Q: What is the target?

A: It is a reverse transcriptase homolog from Nostocales cyanobacteria, possibly just one domain of it. The structures and binding effects discussed here may be plausible, but all are computed rather than measured.

Q: The target sequence is: MLRIKSRLPRLTNLFQRQNIDINKHKTAFVNSVDLWNQAAPRVSDNFPKFYAANVREGLSADNAIRKARVDSFNLKARGLFNICIREKYYINRLLNYPKYSRQWKRKCIDIDQNRRRLAINKVLLKREVIN

The starting design, a 94-residue minibinder, is: MSFDLSAIRSVLDSSDDPDARRLARKFLELVEAYKKAGKKGRDDIADEILYVVAEAWSEFGDDPDLQSFLQSLSAIIDELDAALDLEDDDEDDD

This is the structural model for those sequences.
Amino acid sequence: MLRIKSRLPRLTNLFQRQNIDINKHKTAFVNSVDLWNQAAPRVSDNFPKFYAANVREGLSADNAIRKARVDSFNLKARGLFNICIREKYYINRLLNYPKYSRQWKRKCIDIDQNRRRLAINKVLLKREVIN
Amino acid sequence: MSFDLSAIRSVLDSSDDPDARRLARKFLELVEAYKKAGKKGRDDIADEILYVVAEAWSEFGDDPDLQSFLQSLSAIIDELDAALDLEDDDEDDD
């Protein structure tokens, strides 16, 4: 309870520092909260700056979120890498990547995080939250 | 913190497969190095341990006789990752 209340203001403040109005970027904010629930605080704290940079570069909101969810890990995701080395779903989607290369690590994270991002999009579309 | 290494030691002591014994030995040596290392060194050694675990899954992932070994290797990676997160996320130097 208390931890959740303190975290939402923190994430809001991090978006504000990046000049991102969360009322106009609701999908990004929801994704940052989901990332906080699923990863260490050091990962979720990175998301607003990467998202904002991606928006400034001209990426669509959807692609800006996808890239920011991955980049927020700074390739430090041993728990995910531990899944990617043993689970056939991940192994099969990583066959064309040199093992443990930066590209392999990035793709491993993307496979997991993109599933979560798409699930959020599906929920938000049902609620007719456009953008 | 203590790791359950029993299945890994069993492979080192009793497996007929010399590659399984080699991987078990290397894993145990890296765990000892992990225990002796400082914070930065532990993070690097944890990556080396992951690479041994990855090789083990690549070689033996379909071997029914080594599933306990493989599962033990993966469980220890999860324990290492949790331990490093608890020490200090803000001082991650890699």

Where does it sit?

A: Its third and fourth helices lie against a largely helical site. Binder D43 and D47 form salt bridges with target R78, while binder L50, V53, A54 and W57 cover target F81, I85 and R86. Binder Y51 meets target Y100, and binder S74 and D78 hydrogen-bond to target N82. Each mutant is compared with the parent, meaning the best design so far.

Q: What does D89L do in the binder's tail?

A: The predicted effect is neutral, so the parent stays. Aspartate only grazes target A40, P41 and R42, whereas leucine rests against P41. This added nonpolar contact, with small shifts elsewhere, brings no net gain.

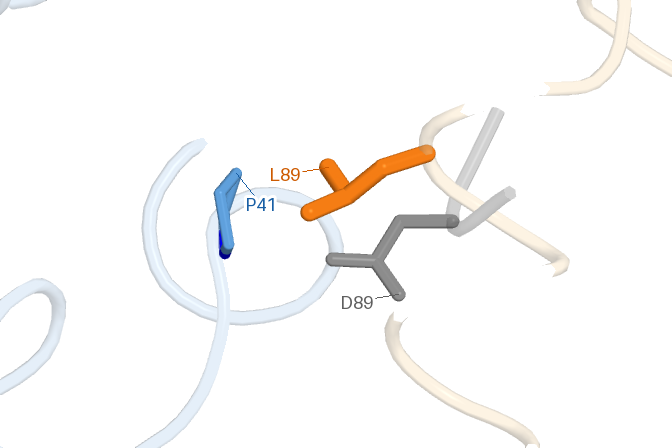
D89L beside target P41, with the old side chain gray, the new one orange and target residues blue. These views use one predicted model apiece and draw its polar contacts as dashes; the text counts only contacts that most of the models share.

Q: And D89Y?

A: It too is level with the parent by the score and is not kept. The ring lies against target P41, but covering that proline seems to be worth little.

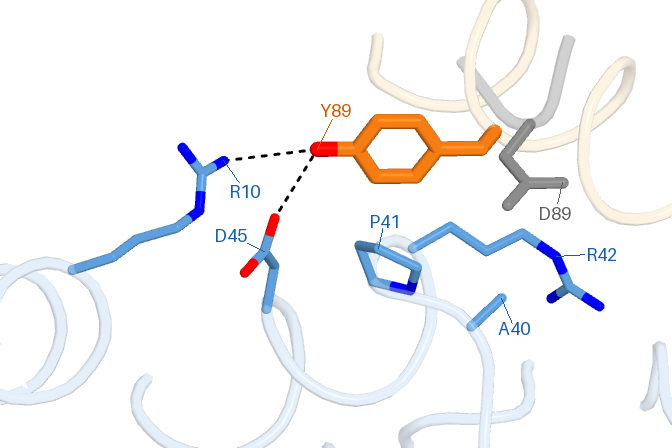
D89Y near target A40, P41 and R42.

Q: What about V53F, in helix 3?

A: This substitution is expected to enhance affinity greatly, and the mutant becomes the parent. Valine touches only target I85, while phenylalanine spans N82, I85 and R86. Binder L50 and W57 also gain contact with I85, and binder Y51 hydrogen-bonds to target K105. The larger ring probably fills spare room and settles the helix against the site.

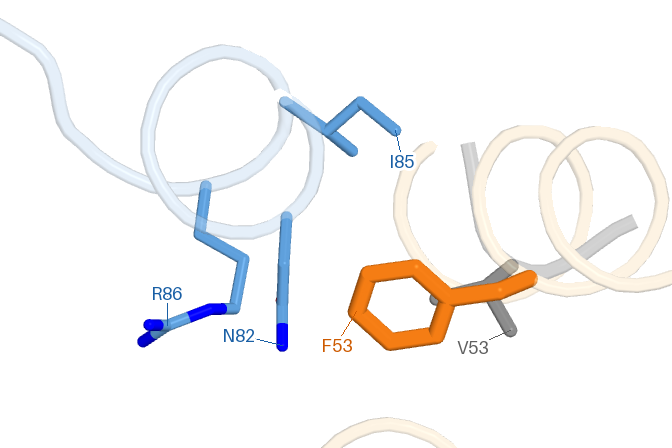
V53F with target N82, I85 and R86.

Q: How does F53M compare?

A: It is far inferior by the score. Methionine retains target N82 and I85 but loses R86. Being hydrophobic is apparently insufficient: a flexible chain may not replace a broad, rigid face.

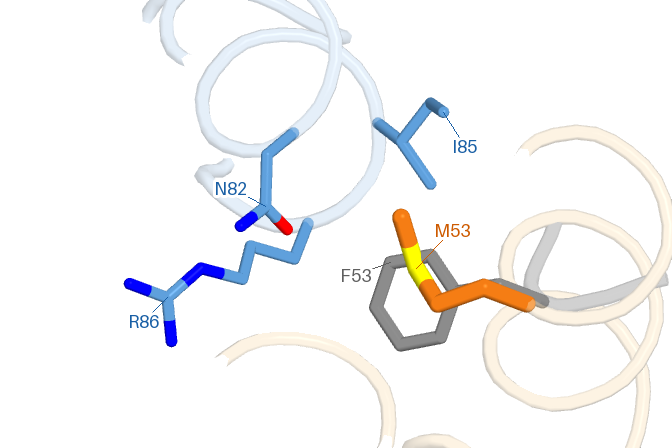
F53M with target N82, I85 and R86.

Q: And F53N?

A: The predicted effect is strongly negative. No reliable binding arrangement emerges, so the new contacts are unknown. A small polar amide is presumably a poor replacement for the ring over target I85.

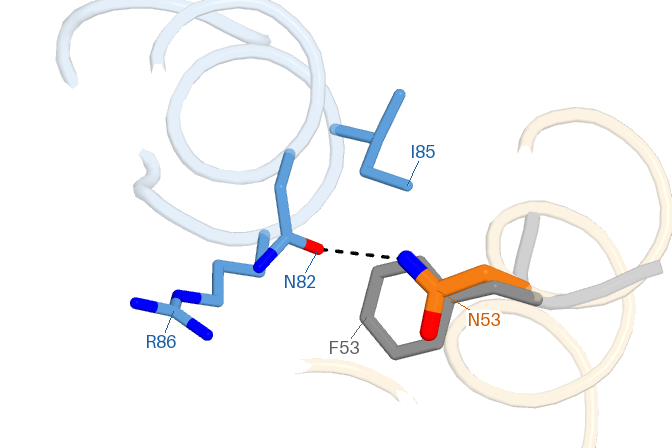
F53N with target N82, I85 and R86.

Q: One turn along the helix, what does W57E do?

A: It is expected to reduce affinity. Tryptophan lies against target I85 and R86, while glutamate keeps only I85. Binder D78 gains a salt bridge to R86, but binder F53 loses target N82. The new charge pairing apparently cannot make up for the lost packing.

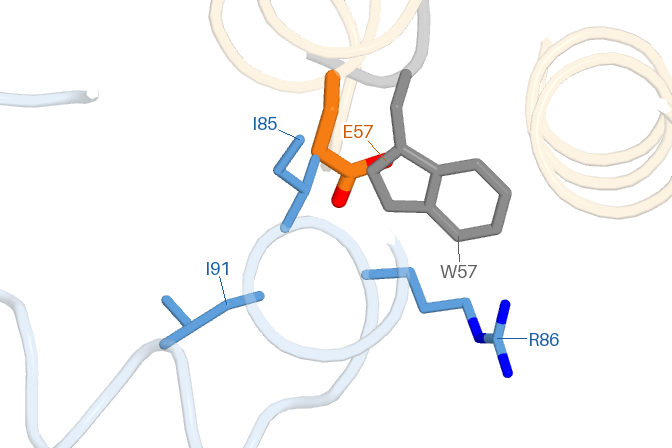
W57E with target I85, R86 and I91.

Q: What happens with F53D and I77T together?

A: The mutant is much inferior by the score, and its placement is uncertain. It gives up both the ring at 53 and the helix 4 isoleucine that touches target R78 and N82. Losing nonpolar surface is a likely cause, though the two effects cannot be separated.

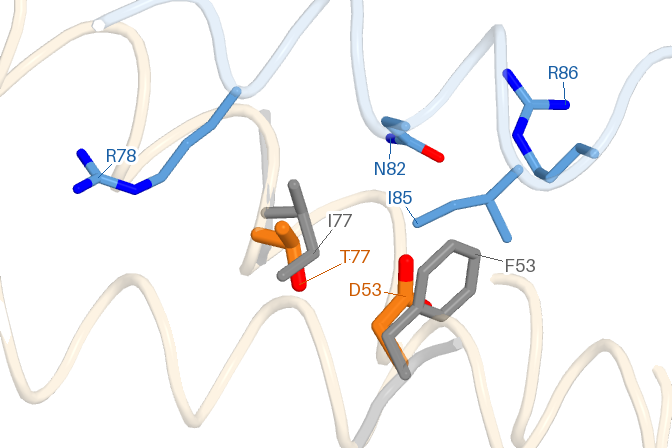
F53D and I77T with target R78, N82, I85 and R86.

Q: And Y51F with F53Y?

A: A large reduction in affinity is expected, and no dependable complex is modelled. Binder position 51 loses the hydroxyl that can bond to target K105, while 53 gains one near target I85. Either could be costly, even though both residues stay aromatic.

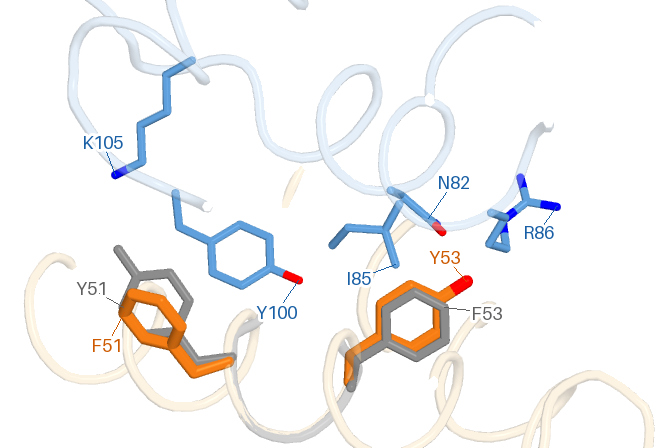
Y51F and F53Y with target N82, I85, R86, Y100 and K105.

Q: How does W57Q fare?

A: Its predicted effect is strongly negative, with no clear docking position. Glutamine is uncharged yet does worse than glutamate, which suggests that the main problem for both is losing the indole over target I85 and R86.

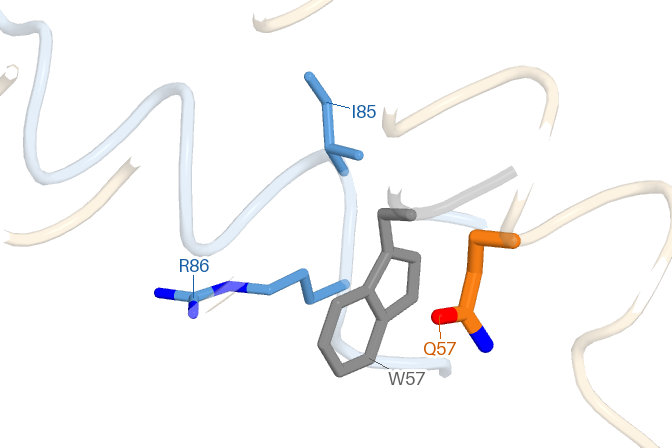
W57Q with target I85 and R86.

Q: What about I77W?

A: Affinity is expected to stay about the same, and the parent is retained. However, the binder docks differently: isoleucine touches target R78 and N82, whereas tryptophan meets target I4. The tie therefore does not show that tryptophan fits the original site.

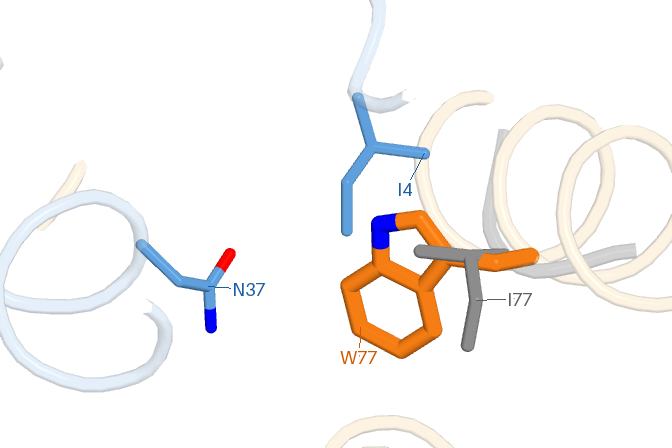
I77W with target I4 and N37.

Q: Back in the tail, what does D89R do?

A: This mutant is inferior by the score. Arginine rests on target P41, which aspartate only brushes, but also approaches the positive target R3. Binder F53 and I77 lose contact with target N82 and R78, respectively. Since leucine and tyrosine are tolerated here in the starting design, charge repulsion is a plausible cause.

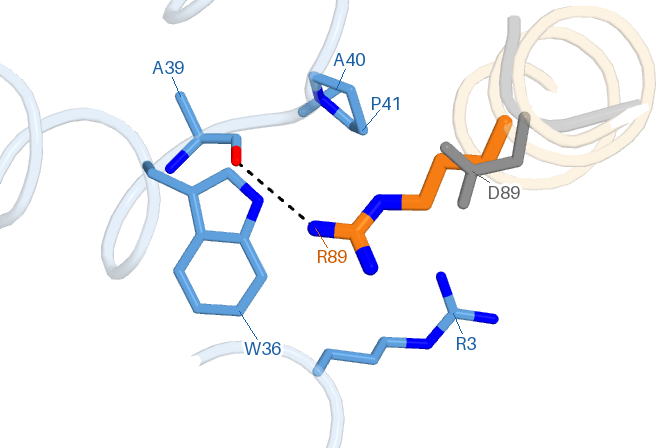
D89R near target R3, A40 and P41.

Q: What about L84F, in helix 4?

A: The predicted effect is positive, making this the new parent. Leucine has no consistent contact, while phenylalanine reaches target R42 and K76, and binder D43 gains a salt bridge to K76. An aromatic face suits the long side chains of arginine and lysine and probably extends the interface.

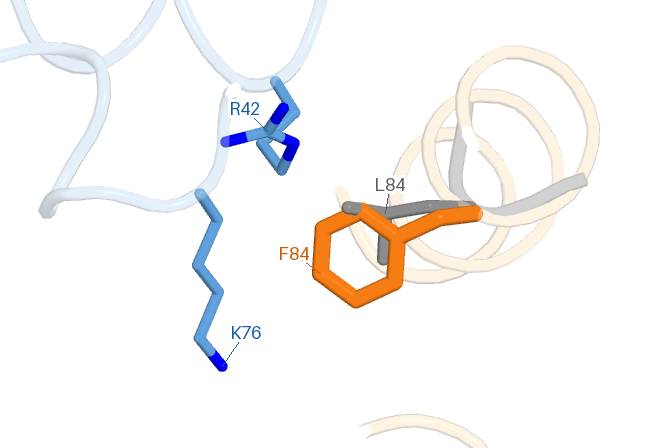
L84F with target R42 and K76.

Q: And S10D, in helix 1?

A: The predicted effect is negligible, and it is not kept. Neither serine nor aspartate makes lasting contact with the target, so the added charge has no evident partner.

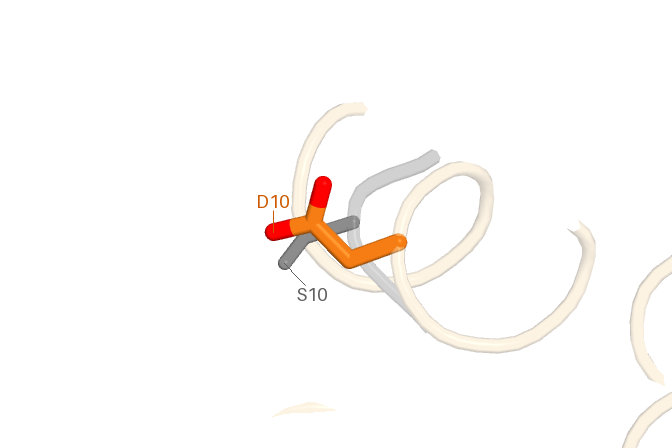
S10D, with no target residue close enough to be drawn.

Q: What do S74H and D89W do together?

A: They are expected to reduce affinity sharply, and the binder shifts to another arrangement. Serine's hydrogen bonds to target N82 and R86 give way to a histidine contact with target K5. Position 89, previously free, now touches target Q38, G79 and L80. Losing serine's bonds may matter, but neither substitution is isolated.

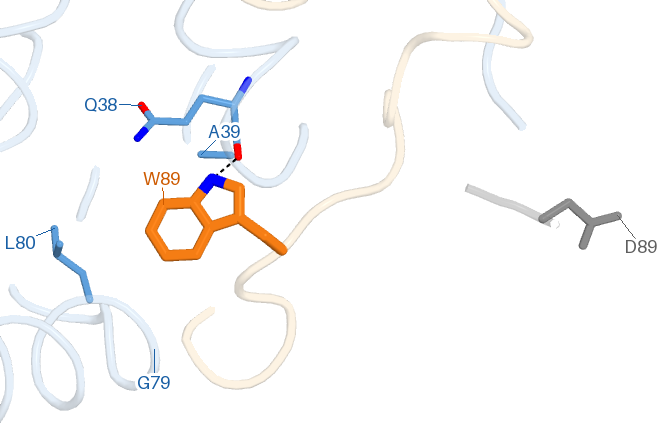
D89W with target Q38, A39, G79 and L80.

Q: How about Y51D?

A: By the score it is far inferior, and its position on the target is unresolved. Tyrosine lies against target Y100 and hydrogen-bonds to K105. Aspartate could attract a lysine in principle, but it is probably too short here and has no ring to offer Y100.

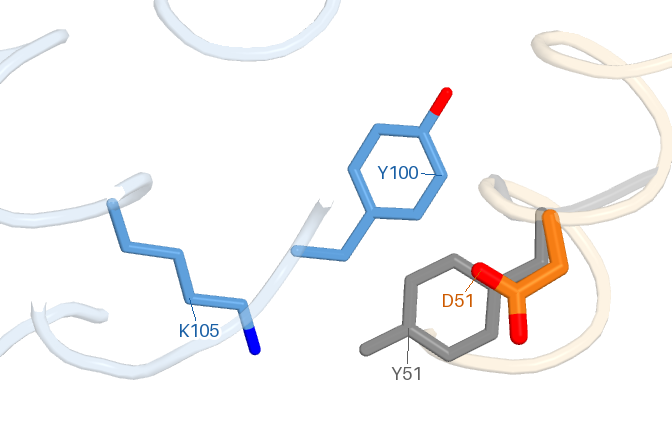
Y51D with target Y100 and K105.

Q: And D93E, near the end of the tail?

A: No real change in affinity is expected, so the parent stands. The charge is conserved, and neither side chain stays in touch with the target.

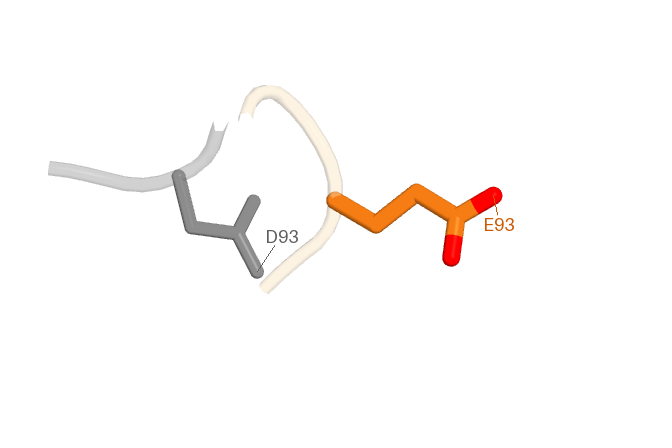
D93E, with no target residue close enough to be drawn.

Q: What about R42K and D85N in the binder?

A: The mutant is superior by the score and becomes the parent. Binder position 42 makes no regular target contact before or after. At binder 85, asparagine keeps aspartate's contact with target A40 but loses its salt bridge to target R42. These contacts do not explain the gain, and neither substitution can take the credit alone.

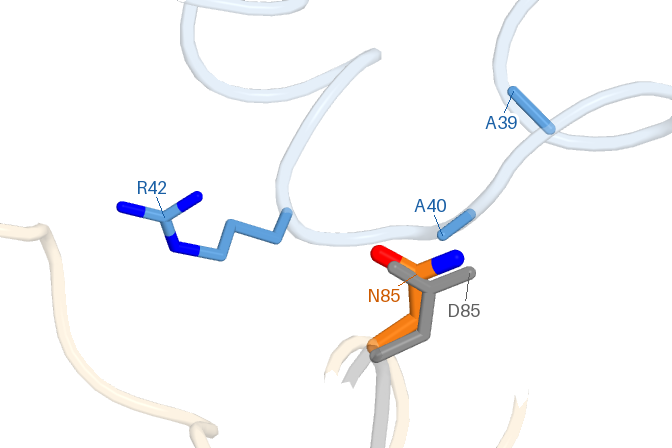
D85N with target A39, A40 and R42.

Q: And A46I with I77L?

A: The predicted effect is large and negative. Binder 46 still touches target R78, while binder 77 keeps target N82 but loses R78. Binder D81 trades its hydrogen bonds to the backbone of target R78 and G79 for a salt bridge with R78. Extra bulk at 46 or altered branching at 77 may disturb this close fit.

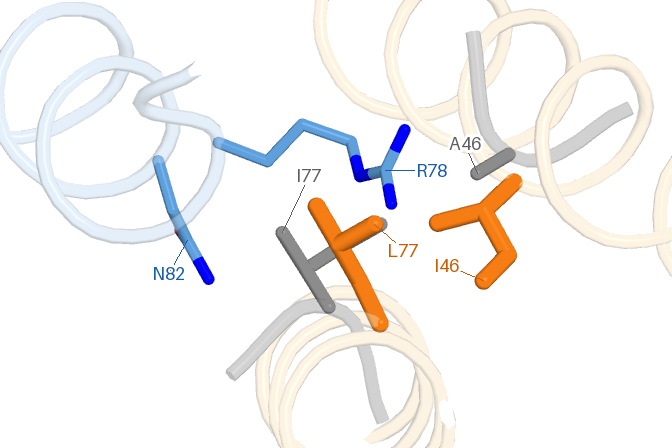
A46I and I77L with target R78 and N82.

Q: Which design is best overall?

A: The one carrying V53F, L84F, R42K and D85N. It is far superior to the start by the score, and its interface is predicted with confidence.

Its sequence is: MSFDLSAIRSVLDSSDDPDARRLARKFLELVEAYKKAGKKGKDDIADEILYVFAEAWSEFGDDPDLQSFLQSLSAIIDELDAAFNLEDDDEDDD

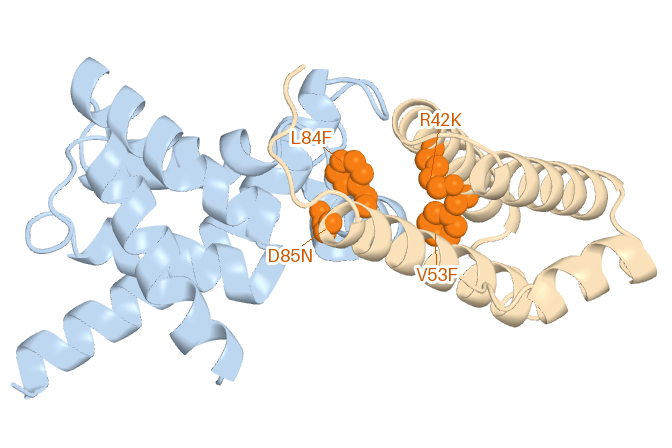
The final complex, with the target pale blue, the binder pale orange and side chains that differ from the start as orange spheres.

Q: What does this target want from a binder?

A: The predictions favor aromatic side chains at four binder positions: phenylalanine at 53 across target N82, I85 and R86, tryptophan at 57 over I85 and R86, tyrosine at 51 against Y100 and K105, and phenylalanine at 84 against R42 and K76. Nonpolar binder L50 and A54 complete the cover over target F81 and I85.

Around this core, the modelled interface pairs acidic binder D43 and D47 with target R78, and D43 also with K76. Binder S74 and D78 hydrogen-bond to target N82, and binder D81 to the backbone of target R78 and G79. Binder A46 and I77 seem best retained, and K42 and N85 are favored as a pair.

The predictions argue against replacing the rings at binder 51, 53 and 57 with smaller or flexible side chains, and against arginine at binder 89, near target R3. The other single substitutions tried in the tail and helix 1 offer no predicted gain.